How does a binder grip a surface where acidic side chains, which favor water or a positive partner, lie beside aromatic rings that favor being covered? That is the problem posed by this patch of strands and loops on the bacterial divalent-cation tolerance protein CutA. The binder is a nanobody, numbered sequentially along its chain rather than by an antibody scheme.

Target sequence: MTEMLVVFTTFAREEDAARVVRTLVEERLAACGNLLPGARSLYRWQGAVADEREVVAILKTRKQDWSALLSRLHELHPYDTPECIAVRVAAGAPKYLAWLEQSLEPDPS

Starting nanobody: EVQLVESGGGLVQPGGSLTLSCAASGFTVSDYRMAWYRQAPGKKRELVAGISISGSIIYMDSVKGRFTISRDNAKNSVYLQMNSLRAEDTAVYYCAATKIYYPQEESDYKYWGQGTLVTVSS

Here is the predicted structure of the unmutated complex.
């Protein structure tokens, strides 16, 4: 069974998230992406806790595509060190997983 | 060429007010996390205030309620409104920029201005 990943990354602006995710899908580095606006990111900024509104992007890909996805995300992402973390898909509906894998393969000519 | 140019420093009496400006060229301020730092004589440079790409703002406790950071995207500039100034606010004030998502120290900032001197004395 091909190992699938769910990848999380965050953006300050939804328009940036949409542009980046669209590019990754067009280049077949992600099968799809969900954009979830309205996230609040609380984090330490040098002795203060920032409370920032962000957009969470959830990408689906294969483990074999991870290195290419990560590299391309760093090129496209507005941040220098963006969040890019992945979790393994433990189980999924077989037809959905097949669609996911097919979305990452080039079209037959 | 990337430049950050601070202005607005000067001599002011305790309790007074000053507005610092930071004009950027060579990049768009709204694409960067922007911060004001200050360095008092004989002390390490310290963060004063920051504004993120999304517009989220932080202040160090020593300036909360007295200083206000703001950004004007049309003028490609960042400002620091300083009210109720105290002698301990005397320092050279620097504007800095980074695309690091969670900067933790001054070395995380890529671009720096040359600084503007604020002196608070009677």
């Amino acid at each position: 069974m091909t190992e699938m990943l769910v990848v999380f990354t965050t953006f300050a602006r939804e328009e940036d998230a949409a542009r980046v995710v669209r590019t990754l899908v067009e280049e077949r580095l992600a099968a799809c992406g969900n954009l979830l606006p309205g996230a609040r990111s609380l984090y330490r900024w040098q002795g203060a806790v920032a409370d920032e509104r962000e957009v969470v992007a959830i990408l689906k890909t294969r483990k074999q595509d991870w290195s290419a996805l990560l590299s391309r995300l760093h090129e496209l992402h507005p941040y220098d060190t963006p969040e890019c973390i992945a979790v393994r898909v433990a189980a999924g509906a077989p037809k959905y997983l097949a669609w996911l894998e097919q979305s990452l393969e080039p079209d037959p000519s | 060429e990337v430049q950050l140019v601070e202005s607005g420093g000067g001599l002011v009496q305790p309790g007074g007010s000053l507005t610092l400006s930071c004009a950027a060229s060579g990049f768009t301020v709204s694409d960067y996390r922007m911060a004001w730092y200050r360095q008092a004589p004989g002390k390490k440079r310290e963060l004063v205030a920051g504004i993120s790409i999304s517009g989220s703002i932080i202040y160090m406790d020593s300036v909360k309620g007295r200083f206000t950071i703001s950004r004007d995207n049309a003028k490609n500039s960042v400002y620091l409104q300083m009210n109720s100034l105290r002698a301990e606010d005397t320092a050279v004030y620097y504007c800095a920029a980074t695309k690091i998502y969670y900067p933790q120290e001054e070395s995380d900032y890529k671009y720096w201005g040359q600084g503007t001197l604020v002196t608070v004395s009677s």

Every structure and every shift in binding described here is computed, and none is measured. Each variant is made from and compared with the baseline, the best design so far.

What does E105D do in the nanobody's CDR3 loop?

Predicted binding stays about level, and the starting design remains the baseline. Glutamate and the shorter aspartate both only graze target Q46, so the position seems to contribute little with either acid.

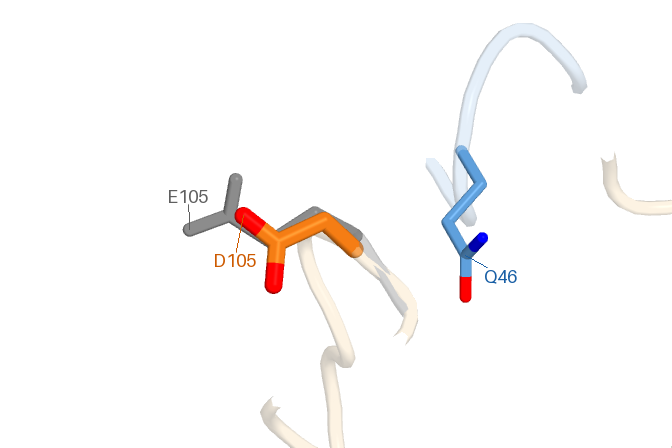
E105D beside target Q46, with the old side chain in gray, the new one in orange and the target in blue. Each close-up shows one of several predicted models, with close polar atoms joined by dashes; only those that persist from model to model count as bonds in the text.

How does Y101R, in the same loop, fare?

It comes out ahead in the prediction and becomes the baseline. Tyrosine hydrogen-bonds to target T10 and E54 and rests against E54 and Y79. Arginine lies against T10 and Y79 while forming salt bridges with target E54 and E83. Its positive charge probably suits this acidic spot well enough to outweigh the hydrogen bonds lost in CDR2.

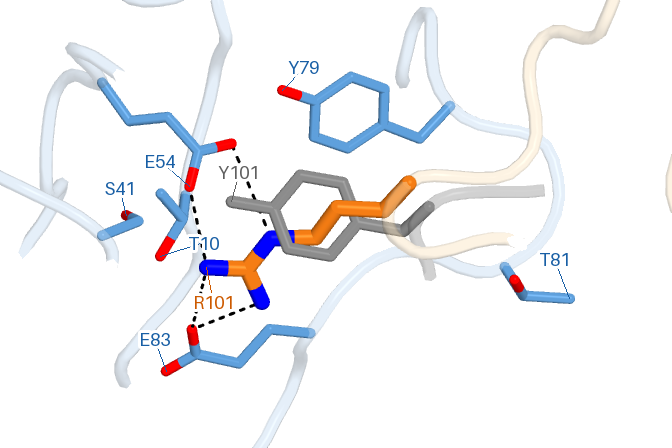
Y101R among target T10, E54, Y79 and E83.

What happens when S52G removes a side chain from CDR2?

The variant ranks about the same and is not kept. Serine only brushes target E52, and glycine brushes E52 and W45, so there is little direct contact to lose.

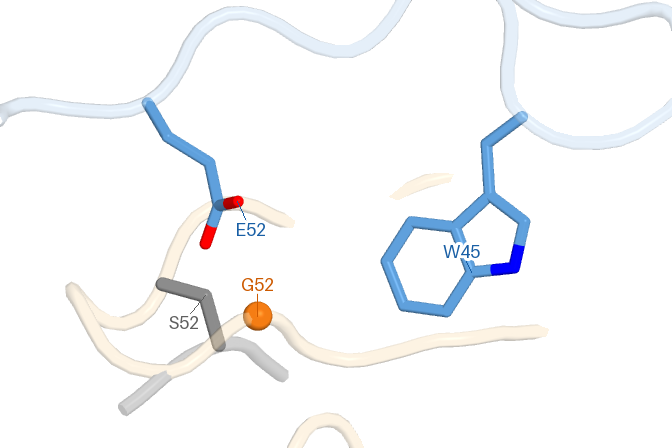
S52G near target W45 and E52.

What about S56I/R101W, spanning CDR2 and CDR3?

Predicted affinity falls sharply, and no reliable bound arrangement emerges. In the baseline, binder S56 hydrogen-bonds to the backbone of target R53, and binder R101 pairs with target E54 and E83. Neither hydrophobic replacement can do the same job, though the blame cannot be divided between them.

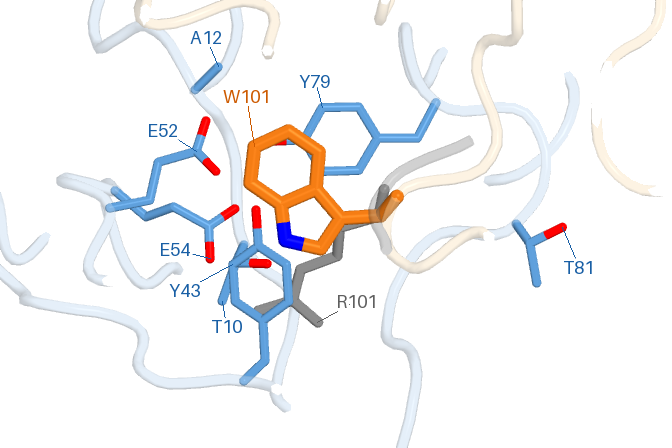
R101W with target T10, Y43, E54 and Y79.

Does Y102F, which takes a hydroxyl off CDR3, make a difference?

Predicted affinity hardly moves, so tyrosine stays. Phenylalanine gives up the hydrogen bond to target E54 but still lies against target Y43 and also meets S41. The hydroxyl appears dispensable here.

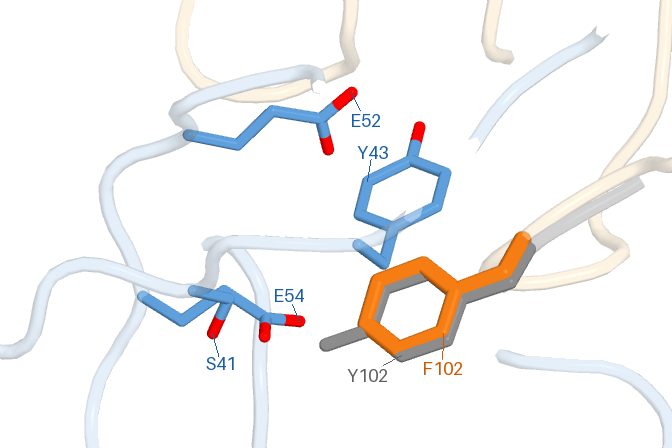
Y102F beside target S41, Y43 and E54.

How does the polar change I53Q play out in CDR2?

It ranks level with the baseline, which stands. Isoleucine touches target A12, R13 and Y79, whereas glutamine keeps only Y79. New hydrogen bonds from binder S52 and S54 to target E52 may offset the lost packing.

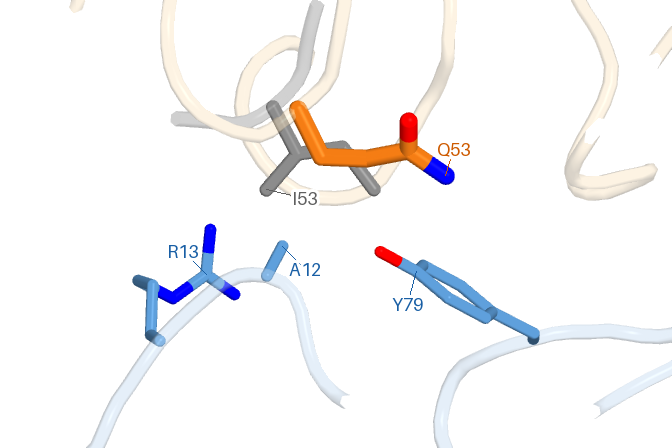
I53Q near target A12, R13 and Y79.

What follows from S54Y/P103M?

This is a far poorer predicted binder, with no dependable placement on the target. Before the changes, S54 in CDR2 hydrogen-bonds to the backbone of target R53, and P103 in CDR3 sits against target W45. Tyrosine may crowd the strand, or losing proline may loosen the loop, but the variant cannot separate these possibilities.

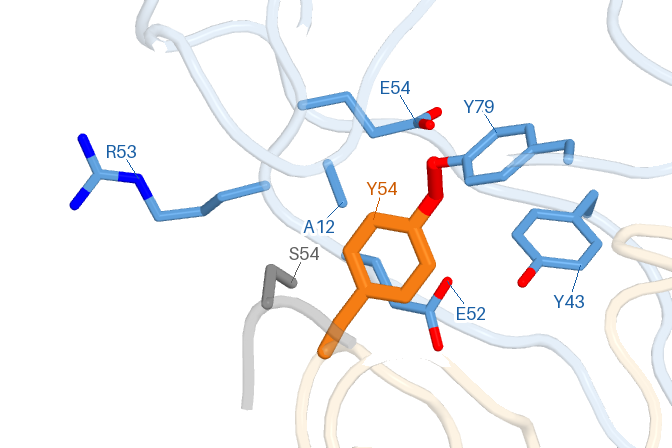
S54Y with target A12, E52, R53 and E54.

What if S30N/R101Y alters CDR1 and puts tyrosine back in CDR3?

The variant ranks lower. Binder position 30 keeps its backbone hydrogen bond to target R13, while position 101 trades salt bridges with target E54 and E83 for hydrogen bonds to T10 and E54. Given the earlier result for Y101R alone, the lost charge is the likelier cause.

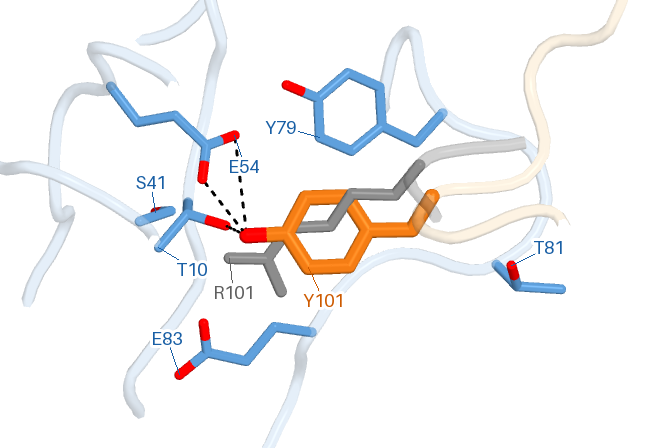
R101Y among target T10, E54, Y79 and E83.

Where does I53R/Y109M land?

The pair is predicted to boost binding, and both changes join the baseline. In CDR2, arginine gives up isoleucine's packing against target R13 and Y79 but reaches a salt bridge with D16 and a hydrogen bond to the P78 backbone, despite lying near the like charge of R13. In CDR3, methionine replaces a hydrogen bond to target W45 with nonpolar contact, and binder A35 also meets that ring. Either change could account for the gain.

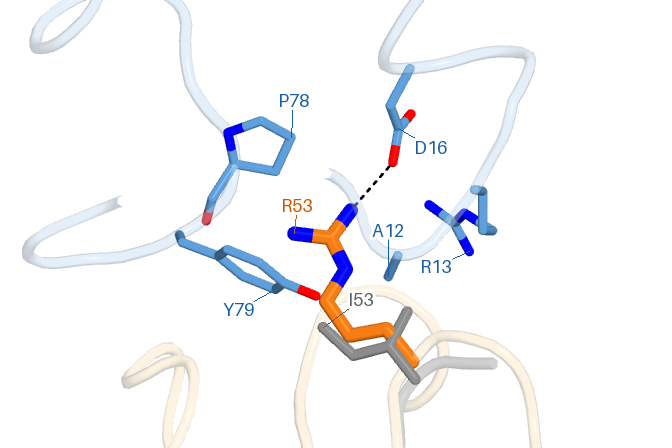
I53R with target A12, R13, D16, P78 and Y79.

What comes of enlarging the side chains around target W45 with A35L/M109W?

The variant comes out far behind in the prediction and has no trustworthy bound structure. Binder A35 in CDR1 and M109 in CDR3 already touch the tryptophan, so one or both replacements may simply lack room.

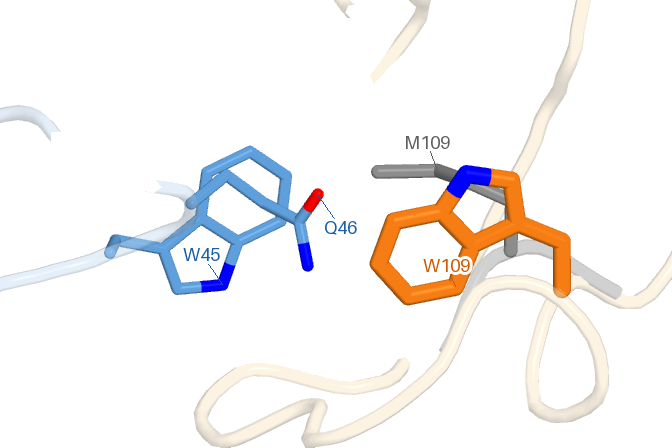
M109W beside target W45 and Q46.

How does S52G behave on the present baseline?

This time predicted affinity drops steeply. Serine and glycine each make only glancing contact with target E52, which does not explain the drop. Elsewhere, binder R53 loses its salt bridge to target D16, and binder S56 its hydrogen bond to the target backbone. Glycine's flexibility may cost more in the altered CDR2, a reminder that a neutral change need not stay neutral in a new setting.

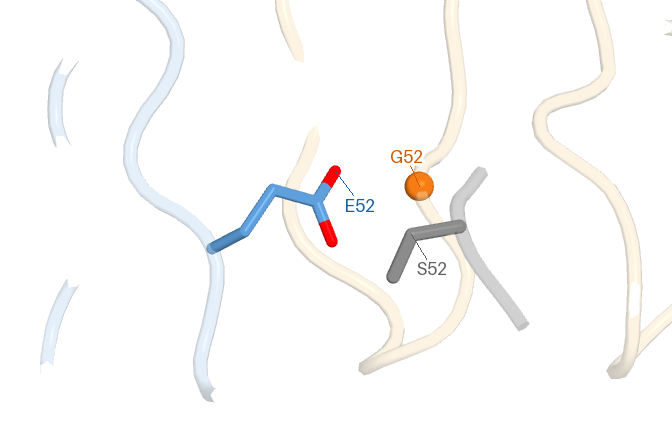
S52G next to target E52.

What is the effect of M and Y entering CDR3 through Y102M/E105Y?

The result is a better predicted binder, and both changes are carried forward. Methionine keeps contact with target Y43 while shedding tyrosine's hydrogen bonds to S41 and E54, and binder P103 now lies against Y43 too. Position 105 still only skims target Q46. A closer fit around Y43 is a plausible reason, although neither change is tested alone.

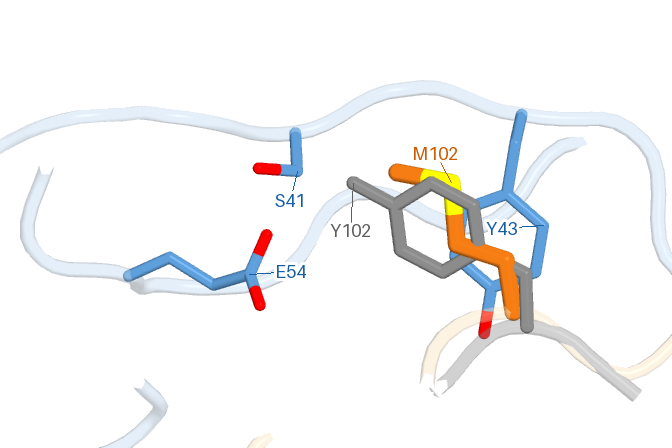
Y102M beside target S41, Y43 and E54.

What does R33I do in CDR1?

It is predicted to diminish binding. Arginine hydrogen-bonds to target Y43, lies against W45 and forms a salt bridge with E52, while isoleucine retains only the W45 contact. This mixed spot seems to favor a long side chain with a charged tip.

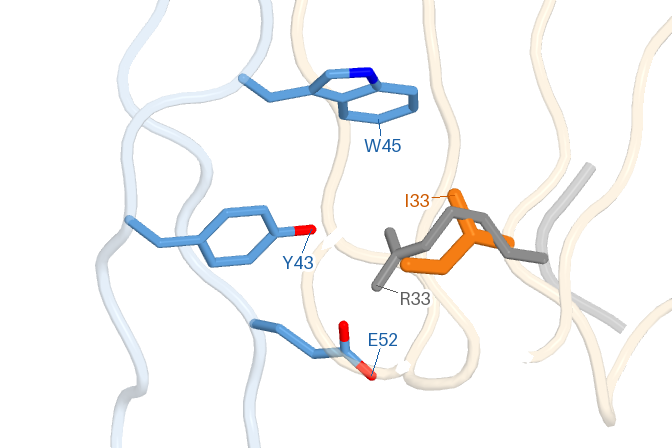
R33I with target Y43, W45 and E52.

How does I57T/M102Y compare?

It comes out behind in the prediction. Position 57 in CDR2 has no lasting contact with the target before or after. Tyrosine at 102 regains its hydrogen bonds to target S41 and E54, but binder P103 comes away from target Y43, and binder M109 from target W45. That hints that the packing is worth more than those bonds, though an indirect effect of I57T remains possible.

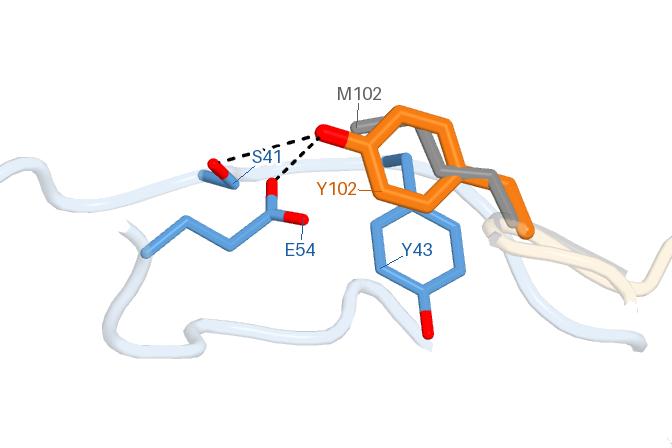
M102Y near target S41, Y43 and E54.

And R33L/R53W, which makes positions in CDR1 and CDR2 hydrophobic?

This variant ranks much lower. Leucine still touches target W45 but loses the polar links to Y43 and E52. Tryptophan sits against target A12 and Y79, removing the like-charge approach to R13 but also the hydrogen bond to the P78 backbone. The losses at binder position 33 echo R33I, yet both changes may contribute.

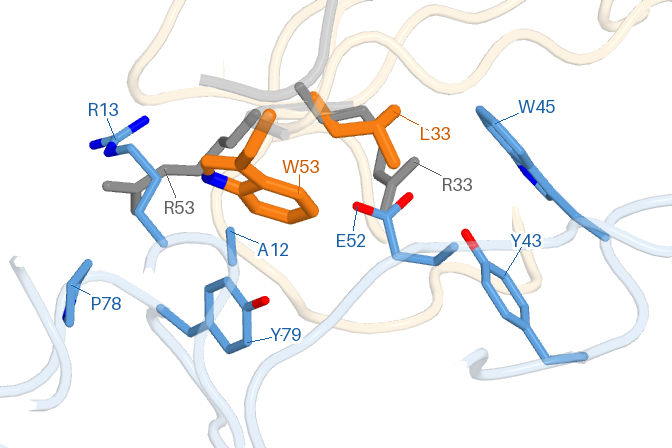
R33L/R53W with target A12, Y43, W45, E52, P78 and Y79.

What does R101V bring to CDR3?

Predicted affinity falls a long way, and the nanobody cannot be placed with confidence. Valine is short and uncharged, so it presumably can neither span target T10 and Y79 as arginine does nor pair with E54 and E83.

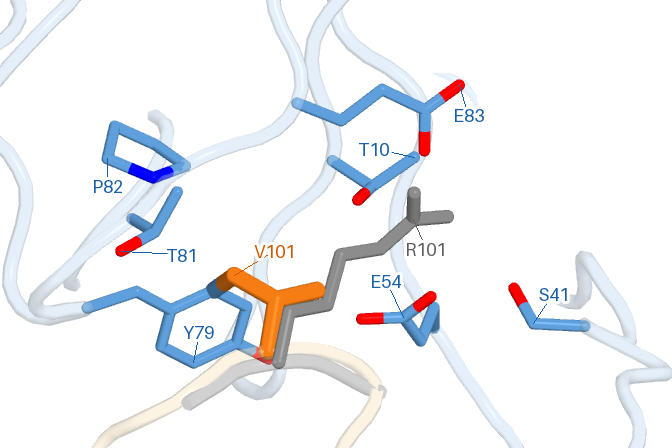
R101V among target T10, E54, Y79 and E83.

Which design is best overall?

It carries I53R/Y101R/Y102M/E105Y/Y109M and ranks far higher than the start, with moderate confidence in its predicted interface.

Its sequence: EVQLVESGGGLVQPGGSLTLSCAASGFTVSDYRMAWYRQAPGKKRELVAGISRSGSIIYMDSVKGRFTISRDNAKNSVYLQMNSLRAEDTAVYYCAATKIRMPQYESDMKYWGQGTLVTVSS

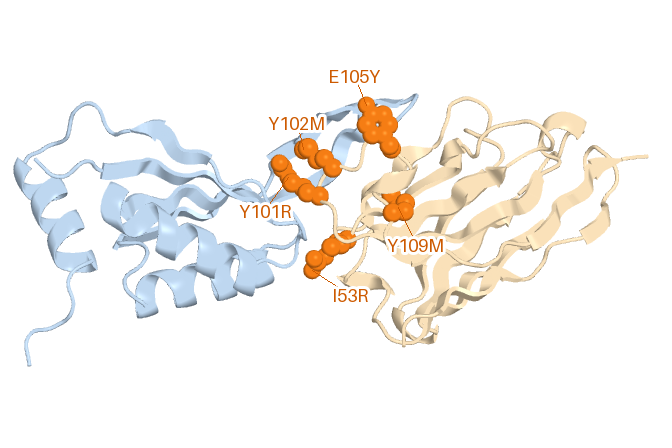
The whole final complex, with the target in pale blue, the binder in pale orange and the side chains that differ from the start as orange spheres.

So what does this target want from a binder?

The predictions favor arginines facing its acids: binder R101 toward target E54 and E83, and binder R33 toward target E52 and Y43. Single changes support both. Binder R53, by the backbone of target P78, has weaker support because it arrives in a pair, and its salt bridge to target D16 is absent from the final model.

Around target Y43 and W45, the predictions favor nonpolar side chains of modest bulk, supplied by binder A35, M102, P103 and M109, although the gains there come from paired changes. Binder L47 and I58 also cover the tryptophan, D31 pairs with target R13, and K99 makes a backbone hydrogen bond with target D80, but these positions are untested.

In CDR2, the predictions favor keeping the small, polar S52, S54 and S56, with the latter two hydrogen-bonding to the target backbone. They argue against removing the charge at binder position 33 or 101, against glycine at 52 once R53 and M109 are present and, more tentatively, against adding bulk at those serines or around target W45.